The patch this nanobody covers is a shallow, mixed surface: an exposed stretch of strand, loops carrying aromatic and greasy side chains, and charged residues around the rim. It belongs to an ATP-binding cassette domain-containing protein from Lactobacillus; domains of this family use ATP to power work such as transport across membranes. Every structure here is a computed model, and whether each change helped or hurt binding was likewise predicted by computation, never checked by measurement.

The target, numbered sequentially along the chain shown: LKNISFYRQKKIIFKNINFKLSDKQKVIITGDSGVGKSTLLQIIAGQLMPTKGEIWLNEHKISIKDAVLISQKPWLFEGTIKENLTLYQDFSENALIKVLKDVRLWDELGEDPLNYKIKSTGSNISGGQAQRLAIARGLLRNKRLFLLDEITASLDKRNSHEIRKLIYGLPIMMIEVAHNIDQGLVEKYHIKTLILTKDGLKNE

The starting nanobody, also numbered sequentially rather than by an antibody scheme: QVQLQESGGGLVQAGGSLRLSCAASGNTSDLIFMGWYRQAPGKEREFVAGIFGSATRYADSVKGRFTISRDNAKNTVYLQMNSLKPEDTAVYYCAAAELVTGKLYWGQGTQVTVSS

A model of the two together, with the target as the first chain:
């Protein structure tokens, strides 16, 4: 990110956001509620245009195809796990099994996980399972940058720790926005932590 | 951001037809899904039909009677509803989802009422 600023209705949300993220590097961004953490992720994902500045992935600007944003409430639809994972695109069965194991869903969905049926409301899938399925969608598609928007907020303490441990160990680029940090995992995986203010990103 | 606007609902006799429209506006280039859900009074919102990329899918209850189509030039999806039954009575919601963010957008809904 180079000198990113964002204004809404002539009000400064944040300005002077500068940082670089190298391949496989991971960052957690904290900050006060309402300071614009989710807005910053939307700009990085290409969902919002910054008022000023540019975004680069390695040697070129980030395209929406290179990143995936994982939200607190991922979209699911009535259908099998396989259908929700593939979105009716072609993937090998081995790839599907691998990503479900990588996100620890394979053993939670009975004897035939790929054919497990999700109800139209998603009521038979926990919030944590829904988030892990969304992560699996991204992993299946070999996305290079994962943008995590408070993904542990809807998870219990054990599942929050486990999904963070999983993601922090993956060979991916990551930017997570969160209210809380797991200090043990941050130290173990050497995760960089920053604080978002209206005046920029600051080291913790 | 994506905004969805439905039209085409109304009152129709059993056996009749209606065509619903949903126009998408905003940044629509990354939508992987556009489709229709419905919610009858006192019931859960359920999937009706959708377009995922180039593939279409229908709920079993509407196969053979409903057809979903898309006009890419207008960023609009249509739901042609034929042979309507009283159990098709519901508020029909347009929905769209982005691949990158997984974000789901909803329209405000349009009422379809099928009288016996």
């Amino acid at each position: 990110l180079k000198n990113i600023s964002f204004y809404r209705q002539k009000k400064i949300i944040f300005k002077n956001i500068n940082f670089k993220l190298s391949d496989k590097q991971k960052v957690i961004i904290t900050g006060d509620s309402g300071v614009g953490k989710s807005t910053l992720l939307q700009i990085i994902a290409g969902q919002l245009m910054p008022t000023k500045g540019e975004i680069w992935l390695n040697e070129h600007k980030i395209s929406i195809k290179d990143a995936v944003l994982i939200s607190q409430k991922p979209w699911l639809f009535e259908g099998t796990i396989k259908e929700n994972l593939t979105l009716y695109q072609d993937f090998s069965e081995n790839a599907l099994i691998k990503v479900l194991k990588d996100v620890r869903l394979w053993d939670e969905l009975g004897e035939d996980p790929l054919n497990y049926k999700i109800k139209s409301t998603g009521s038979n899938i926990s919030g944590g399972q829904a988030q892990r399925l969304a992560i699996a969608r991204g992993l299946l598609r070999n996305k290079r940058l994962f943008l995590l928007d408070e993904i542990t907020a809807s998870l219990d303490k054990r599942n929050s720790h486990e999904i963070r441990k999983l993601i922090y160990g993956l060979p991916i680029m990551m930017i997570e926005v969160a209210h809380n940090i797991d200090q043990g995992l941050v130290e173990k995986y050497h995760i960089k932590t920053l604080i978002l203010t209206k005046d920029g990103l600051k080291n913790e | 951001q994506v905004q969805l606007q439905e039209s085409g609902g109304g009152l129709v006799q059993a056996g009749g037809s209606l065509r619903l429209s949903c126009a998408a506006s905003g940044n629509t280039s990354d939508l992987i899904f556009m489709g229709w859900y419905r919610q009858a009074p006192g019931k859960e919102r359920e999937f009706v039909a959708g377009i995922f990329g180039s593939a279409t899918r229908y709920a079993d209850s509407v196969k053979g009677r409903f057809t979903i189509s898309r006009d890419n030039a207008k960023n609009t999806v249509y739901l042609q509803m034929n042979s309507l039954k009283p159990e098709d009575t519901a508020v029909y919601y347009c929905a769209a989802a982005e691949l990158v963010t997984g974000k789901l957008y909803w329209g405000q809904g349009t009422q379809v009422t099928v009288s016996s």

In the starting model, the target offers a strand (V68, L69, I70), an aromatic and greasy loop region (W75, L76, F77, L87, Y88), the polar Q47, and charged residues including K65, E83, R137, R141 and K143. The binder meets these with all three of its variable loops. From CDR1, I32 touches the target's L87 and F33 rests on its W75. From CDR2, F52 lies among W75, F77 and Y88, while R57 forms a salt bridge with E83. CDR3 runs beside the target's strand, where V100 pairs backbone to backbone with L69. Each trial below altered the best design at that point, called the current lead.

Trial 1 made the replacement T101->S in CDR3 of the starting design. The T101->S variant was predicted to bind the target about as well as the current lead, so it was not carried forward. T101 had sat against the target's Q47 and L69. S101 stayed against both and added a hydrogen bond to Q47, but the neighboring binder residue E98 lost its own hydrogen bond to that same glutamine. Serine keeps threonine's hydroxyl and drops only a methyl group, which probably explains why so little changed.

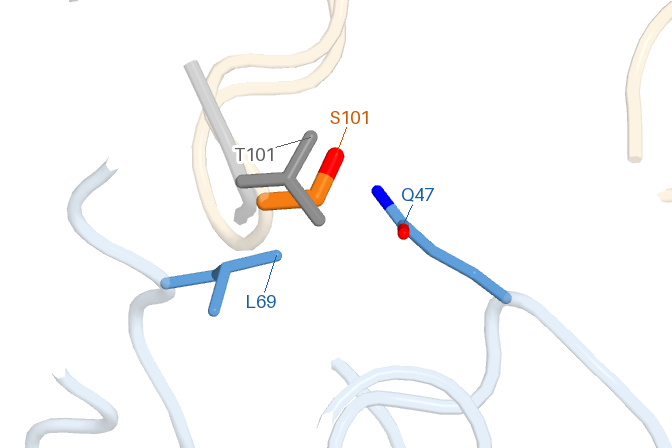
T101->S near the target's Q47 and L69, with the old side chain in gray, the new one in orange and the target's residues in blue. In every panel, a dashed line is a polar contact in that particular model; the discussion ignores those that don't recur across predictions.

Trial 2 paired K103->Q with L104->M, both in CDR3. Carrying them, the binder was predicted to form an interaction with the target that matched that of the current lead, and the starting design stayed in place. K103 had only brushed the target's Q47, whereas Q103 settled against it and formed a hydrogen bond. M104 kept L104's place on W75. Elsewhere, the binder's D30 gained a salt bridge with K65, while E98 lost its hydrogen bond to Q47 and T101 its contact with L69. These gains and losses may roughly cancel, though the model cannot prove it.

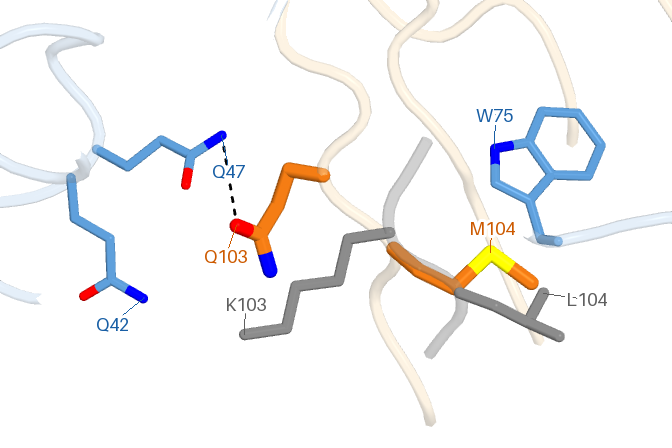
K103->Q and L104->M, with the target's Q42, Q47 and W75 drawn.

Trial 3 replaced a CDR3 glycine with threonine: G102->T. With it, the binder's predicted hold on the target tightened, and the variant became the current lead. G102 had no side chain to offer and only grazed the target's P74 and W75. The side chain of T102 formed hydrogen bonds to the backbone of L69 and S71 and rested on P74, while the residue's own backbone paired with that of W75. A plausible reason is that threonine's small side chain supplies a hydroxyl where the target exposes polar backbone.

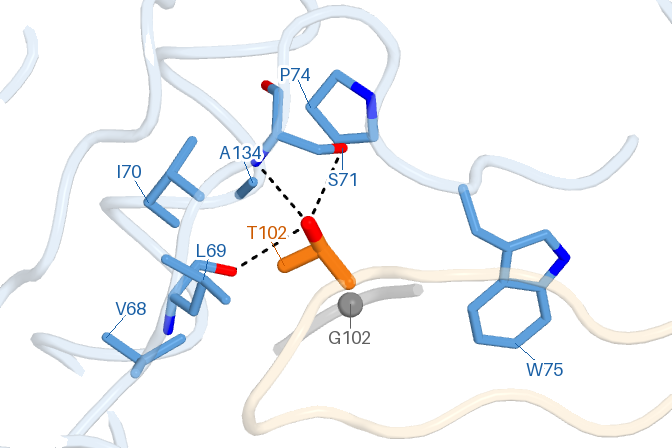
G102->T beside the target's V68, L69, I70, S71, P74, W75 and A134.

Trial 4 changed V100->I and returned position 102 to glycine, T102->G. Against the target, this pair was a predicted step back from the current lead, and it was dropped. I100 shifted from the target's I64 to V68 and lost V100's backbone pairing with L69. G102 gave up threonine's hydrogen bonds and merely grazed W75. The return to glycine alone would recreate the starting design, already predicted to be weaker, so it could account for the loss. What the isoleucine contributed remains unclear.

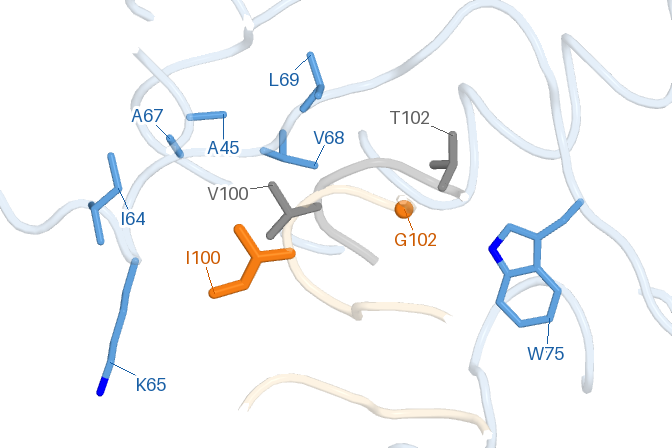
V100->I and T102->G, with the target's A45, I64, K65, A67, V68, L69 and W75 drawn.

Trial 5 combined F52->H in CDR2 with T102->R in CDR3. The F52->H, T102->R variant was predicted to bind the target far worse, and the current lead stood. F52 had been nestled among the target's W75, F77, L87 and Y88, and T102 had its hydrogen bonds along the strand. The model of the variant was too uncertain for any new contacts to be read from it. Histidine is more polar than phenylalanine, and arginine is much larger than threonine and charged. Either could plausibly disturb the fit, but the trial does not separate them.

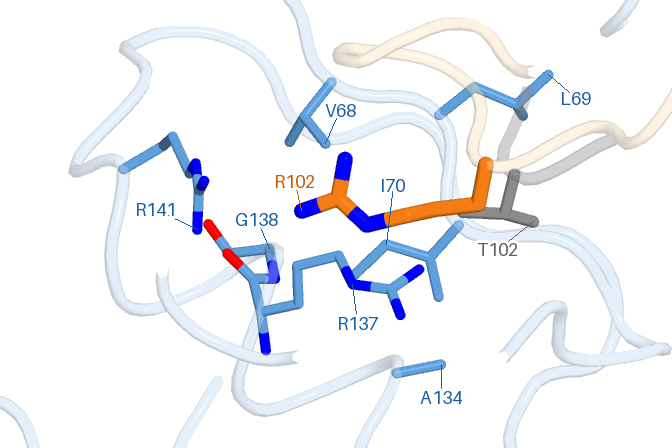
T102->R near the target's V68, L69, I70, A134, R137, G138 and R141.

Trial 6 replaced V100 with a larger aromatic residue, V100->F. Carrying it, the binder was predicted to form an interaction with the target about as strong as that of the current lead, which therefore remained unchanged. V100 had touched the target's I64. F100 turned to V68, G138, R141 and K143 instead, and kept the backbone pairing with L69. The larger ring reached more of the surface but left I64 behind, which may be why the exchange came out even.

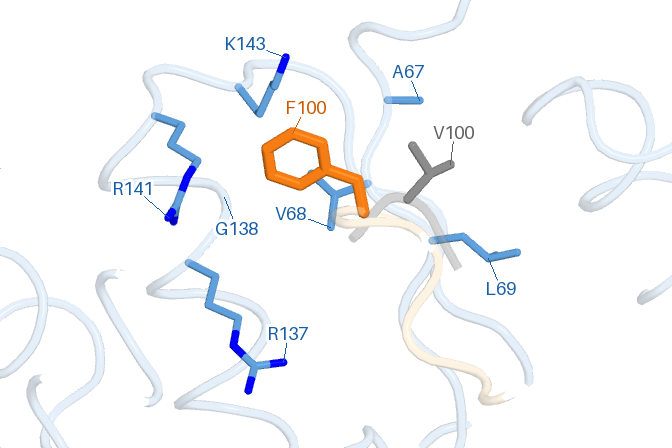
V100->F against the target's A67, V68, L69, R137, G138, R141 and K143.

Trial 7 made F52->Y in CDR2, which adds just one hydroxyl to the ring. With it, the binder's predicted hold on the target loosened greatly, and the variant was set aside. Y52 still lay against the target's W75, F77 and Y88 but no longer touched L87. New contacts appeared elsewhere, including a backbone pairing between the binder's Q1 and the target's Q47. The added polar group may sit poorly in such greasy surroundings, yet the contacts lost look too modest to explain so large a drop.

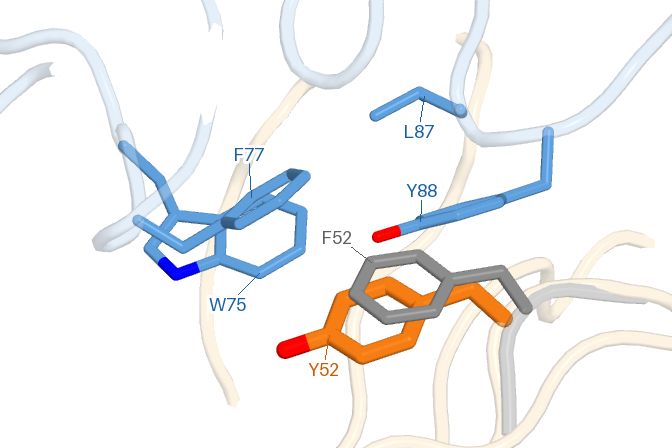
F52->Y among the target's W75, F77, L87 and Y88.

Trial 8 made T101->Y and K103->G, on either side of T102 in CDR3. Against the target, the pair was a predicted improvement on the current lead, and both replacements were carried forward. T101 had rested on the target's Q47 and L69; Y101 lay on L69 and S71. K103 had made no steady contact, and G103 only skimmed S71, K73 and W75. The binder's Q1 also gained a backbone pairing with Q47. Tyrosine's broad ring offers more surface than threonine, a likely advantage, but the two replacements were not tested apart.

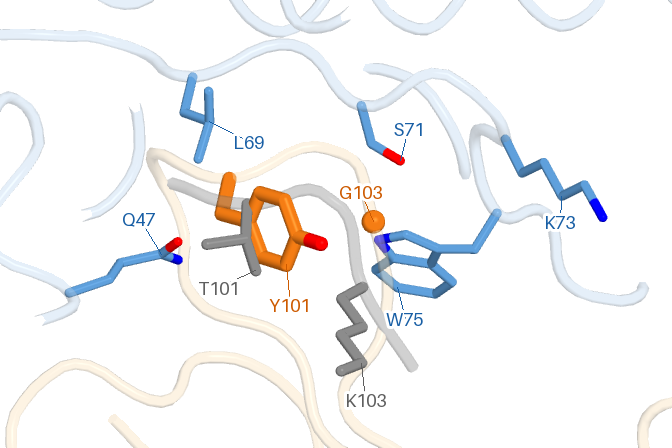
T101->Y and K103->G, with the target's Q47, L69, S71, K73 and W75 drawn.

Trial 9 returned to position 100 with V100->L. The V100->L variant was predicted to bind the target better, and it became the current lead. V100 had touched I64 on the target; L100 spread across K65, A67, V68, R141 and K143 and kept the backbone pairing with L69. The binder's D30 now took up a place against I64. Leucine is longer than valine, so it can probably reach more of this patch, including the greasy portions of the lysine and arginine side chains.

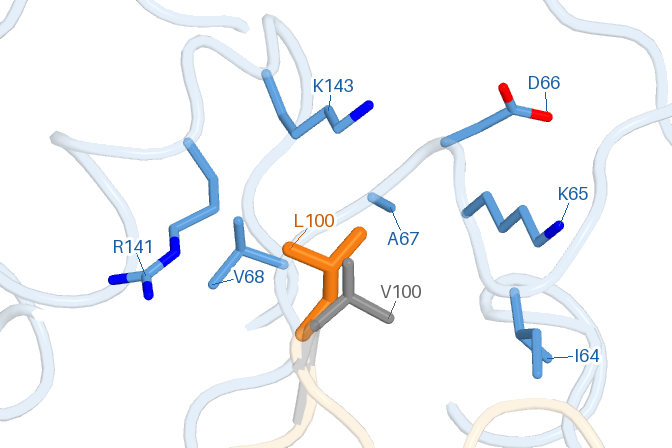
V100->L across the target's I64, K65, D66, A67, V68, R141 and K143.

Trial 10 joined F33->G in CDR1 with Y101->L in CDR3. Carrying both, the binder was predicted to form a far weaker interaction with the target than the current lead did, so neither was kept. F33 had lain on the target's W75, and G33 made no steady contact at all. L101 held on to L69 but exchanged S71 for Q47. Around them, the binder's F52 lost L87 and its Y105 lost a hydrogen bond to Q47. Removing a whole aromatic ring from beside a tryptophan is a likely source of harm, although the tyrosine was lost in the same step.

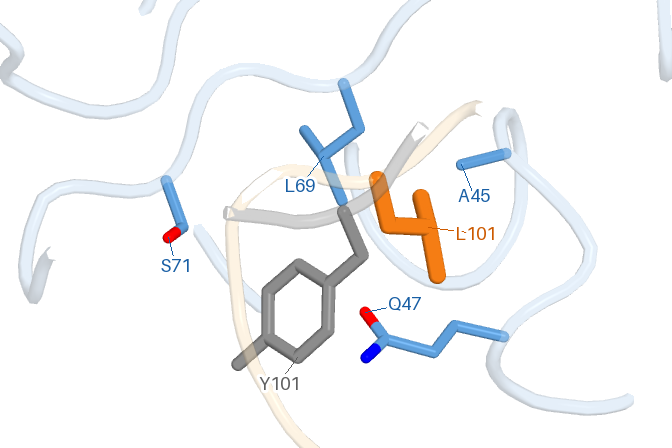
Y101->L near the target's A45, Q47, L69 and S71.

Trial 11 tried F52->Y again, this time with L99->S in CDR3. With the pair, the binder's predicted hold on the target loosened, and the current lead was retained. Y52 once more kept W75, F77 and Y88 but lost L87. L99 had rested on the target's Q89 and R141, while S99 only skimmed that area. D30 also lost its salt bridge with K65. Serine is probably too short to replace leucine's contact, but F52->Y had already been predicted to hurt by itself, so the serine's share is unknown.

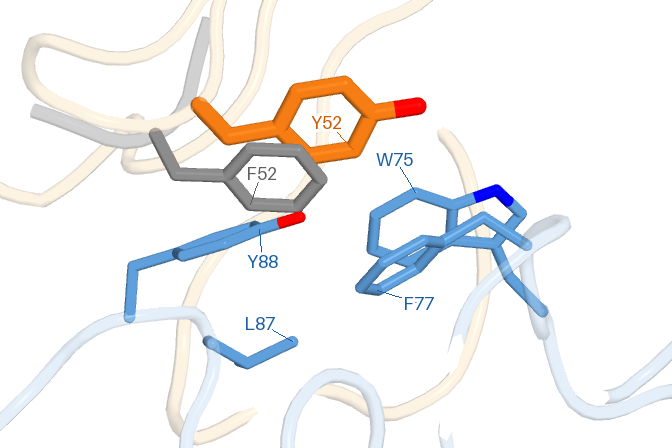
F52->Y among the target's W75, F77, L87 and Y88.

Trial 12 exchanged one greasy residue for another of equal size, L100->I. Against the target, it was a large predicted step back from the current lead, and L100 stayed. I100 kept the backbone pairing with L69, but its side chain touched only I64, giving up K65, A67, V68, R141 and K143. The binder's D30 lost its salt bridge with K65 as well. Isoleucine branches closer to the backbone than leucine, so shape, rather than greasiness, is the likely difference.

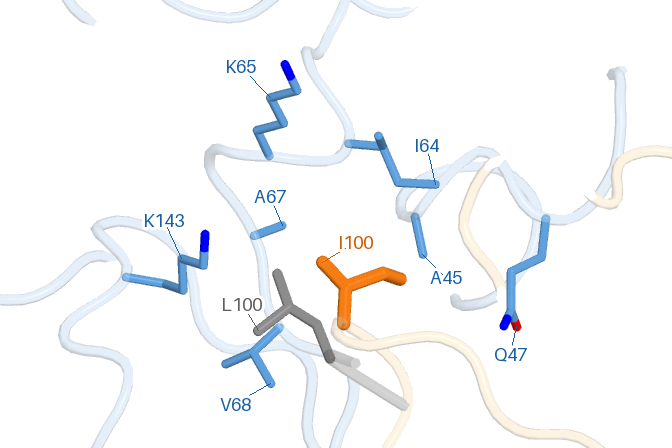
L100->I near the target's A45, Q47, I64, K65, A67, V68 and K143.

Trial 13 replaced leucine with a polar residue in CDR3: L99->N. The L99->N variant was predicted to bind the target worse and was not carried forward. L99 had lain against the target's Q89 and R141. N99 gained a hydrogen bond to R141 but lost the leucine's packing against both. Asparagine is polar but uncharged, so its single link to the arginine may not have repaid that loss.

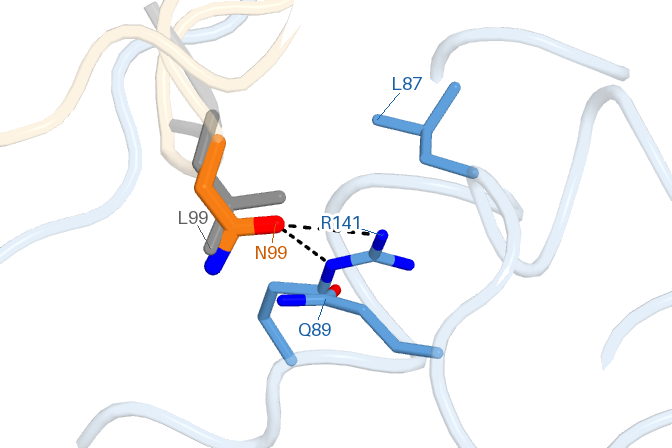
L99->N beside the target's L87, Q89 and R141.

Trial 14 made A59->Y at the edge of CDR2 and Y105->L at the end of CDR3. Carrying them, the binder was predicted to form a weaker interaction with the target than the current lead did, and both were dropped. A59 had only skimmed the target's E78 and S120, and the much larger Y59 still did no more than skim S120. Y105 had held Q47 through a hydrogen bond, whereas L105 made no steady contact. Leucine's side chain cannot form hydrogen bonds, which probably contributed, though the trial leaves the two replacements entangled.

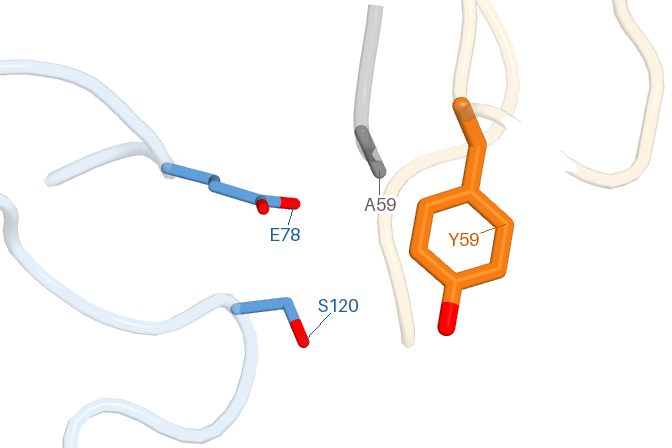
A59->Y near the target's E78 and S120.

Trial 15 put F52->K in CDR2 together with G103->V in CDR3. With both in place, the binder's predicted hold on the target loosened greatly, and the current lead remained. F52 had been packed among the target's W75, F77, L87 and Y88, and G103 had passed close to S71, K73 and W75. No reliable arrangement emerged for the variant, so its new contacts cannot be described. A charged lysine is a poor substitute for a ring in greasy surroundings, which makes it a reasonable suspect, but valine's added bulk could also matter.

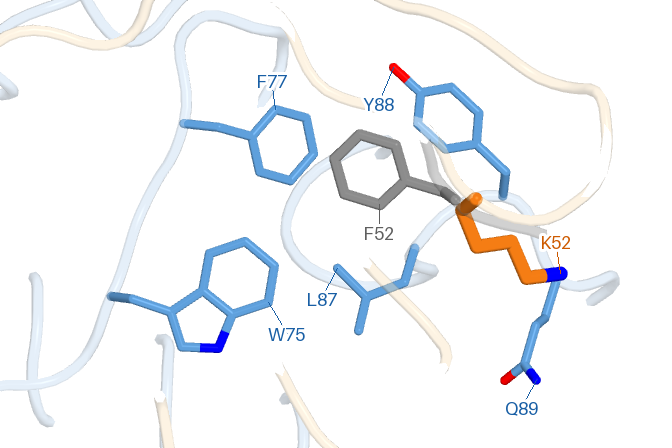
F52->K, laid onto the earlier design's pose, with the target's W75, F77, L87, Y88 and Q89 drawn.

Trial 16 combined I32->L in CDR1 with L99->E in CDR3. Against the target, the pair was a predicted improvement on the current lead, and both replacements were carried forward. L32 stayed on the target's L87, just as I32 had. E99 kept its contact with R141, added a salt bridge to it, and formed a hydrogen bond to Q89. A negative charge facing a positive one is the likeliest benefit, though I32->L was never tested alone and may have contributed.

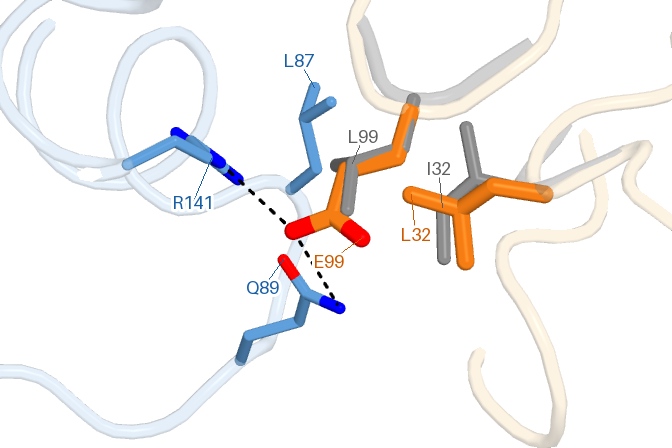
L99->E and I32->L, with the target's L87, Q89 and R141 drawn.

Trial 17 trimmed two CDR3 side chains, E99->D and T102->S. The E99->D, T102->S variant was predicted to bind the target worse, and the current lead was kept. D99 retained the hydrogen bond to Q89 but lost both the salt bridge and the packing with R141. S102 kept its backbone pairings with L69 and W75 and gained a hydrogen bond to S71's side chain, but lost contact with A134 and its side chain's hydrogen bond to the backbone of L69. Aspartate is one carbon shorter than glutamate and may fall short of the arginine. How the blame divides is unknown.

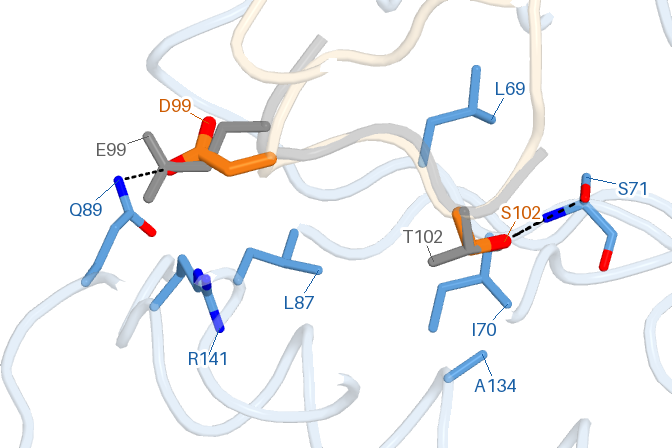
T102->S and E99->D, with the target's L69, I70, S71, L87, Q89, A134 and R141 drawn.

The best design overall was therefore the one from trial 16. It differs from the start by I32->L, L99->E, V100->L, T101->Y, G102->T and K103->G, and was predicted to bind far better than the starting nanobody: QVQLQESGGGLVQAGGSLRLSCAASGNTSDLLFMGWYRQAPGKEREFVAGIFGSATRYADSVKGRFTISRDNAKNTVYLQMNSLKPEDTAVYYCAAAEELYTGLYWGQGTQVTVSS

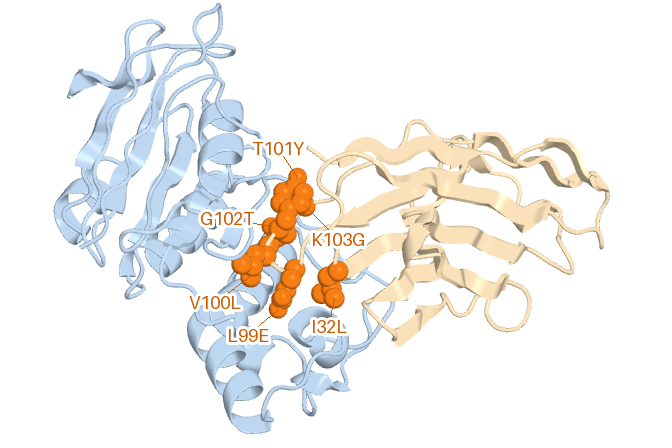
The whole final complex, with the target in pale blue, the binder in pale orange, and the side chains that differ from the start as orange spheres.

What does this target want from a binder? The predictions favor a greasy, aromatic CDR2 anchor and a CDR3 that lies along the strand and reaches the charged rim. At position 52, phenylalanine is the residue to keep, among the target's W75, F77, L87 and Y88. Tyrosine alone was predicted to be much worse, and histidine and lysine appeared only in pairs that did badly. F33, on W75, also looks worth keeping, although its removal was tested only alongside another change.

At position 100, the predictions favor leucine, which spreads over the patch from K65 to K143. Isoleucine in its place was a large predicted loss, while phenylalanine merely equaled valine in an earlier version of the loop. Position 102 wants a small side chain with a hydroxyl, able to meet the strand's exposed backbone: threonine clearly beat glycine, while serine and arginine appeared only in losing pairs. Position 99, facing R141 and Q89, seems to suit a long, negatively charged side chain. Glutamate arrived in a winning pair and aspartate in a losing one, and asparagine alone fell behind leucine.

Other lessons are less firm. Tyrosine at 101 and glycine at 103 came in together, so their benefit is shared. Y105 probably earns its place through Q47, but its loss was tested only with A59->Y. Overall, the predictions advise against putting polar or charged groups in the aromatic pocket around F52, shortening side chains that reach the rim, and assuming that residues of similar greasiness are interchangeable where the fit depends on shape.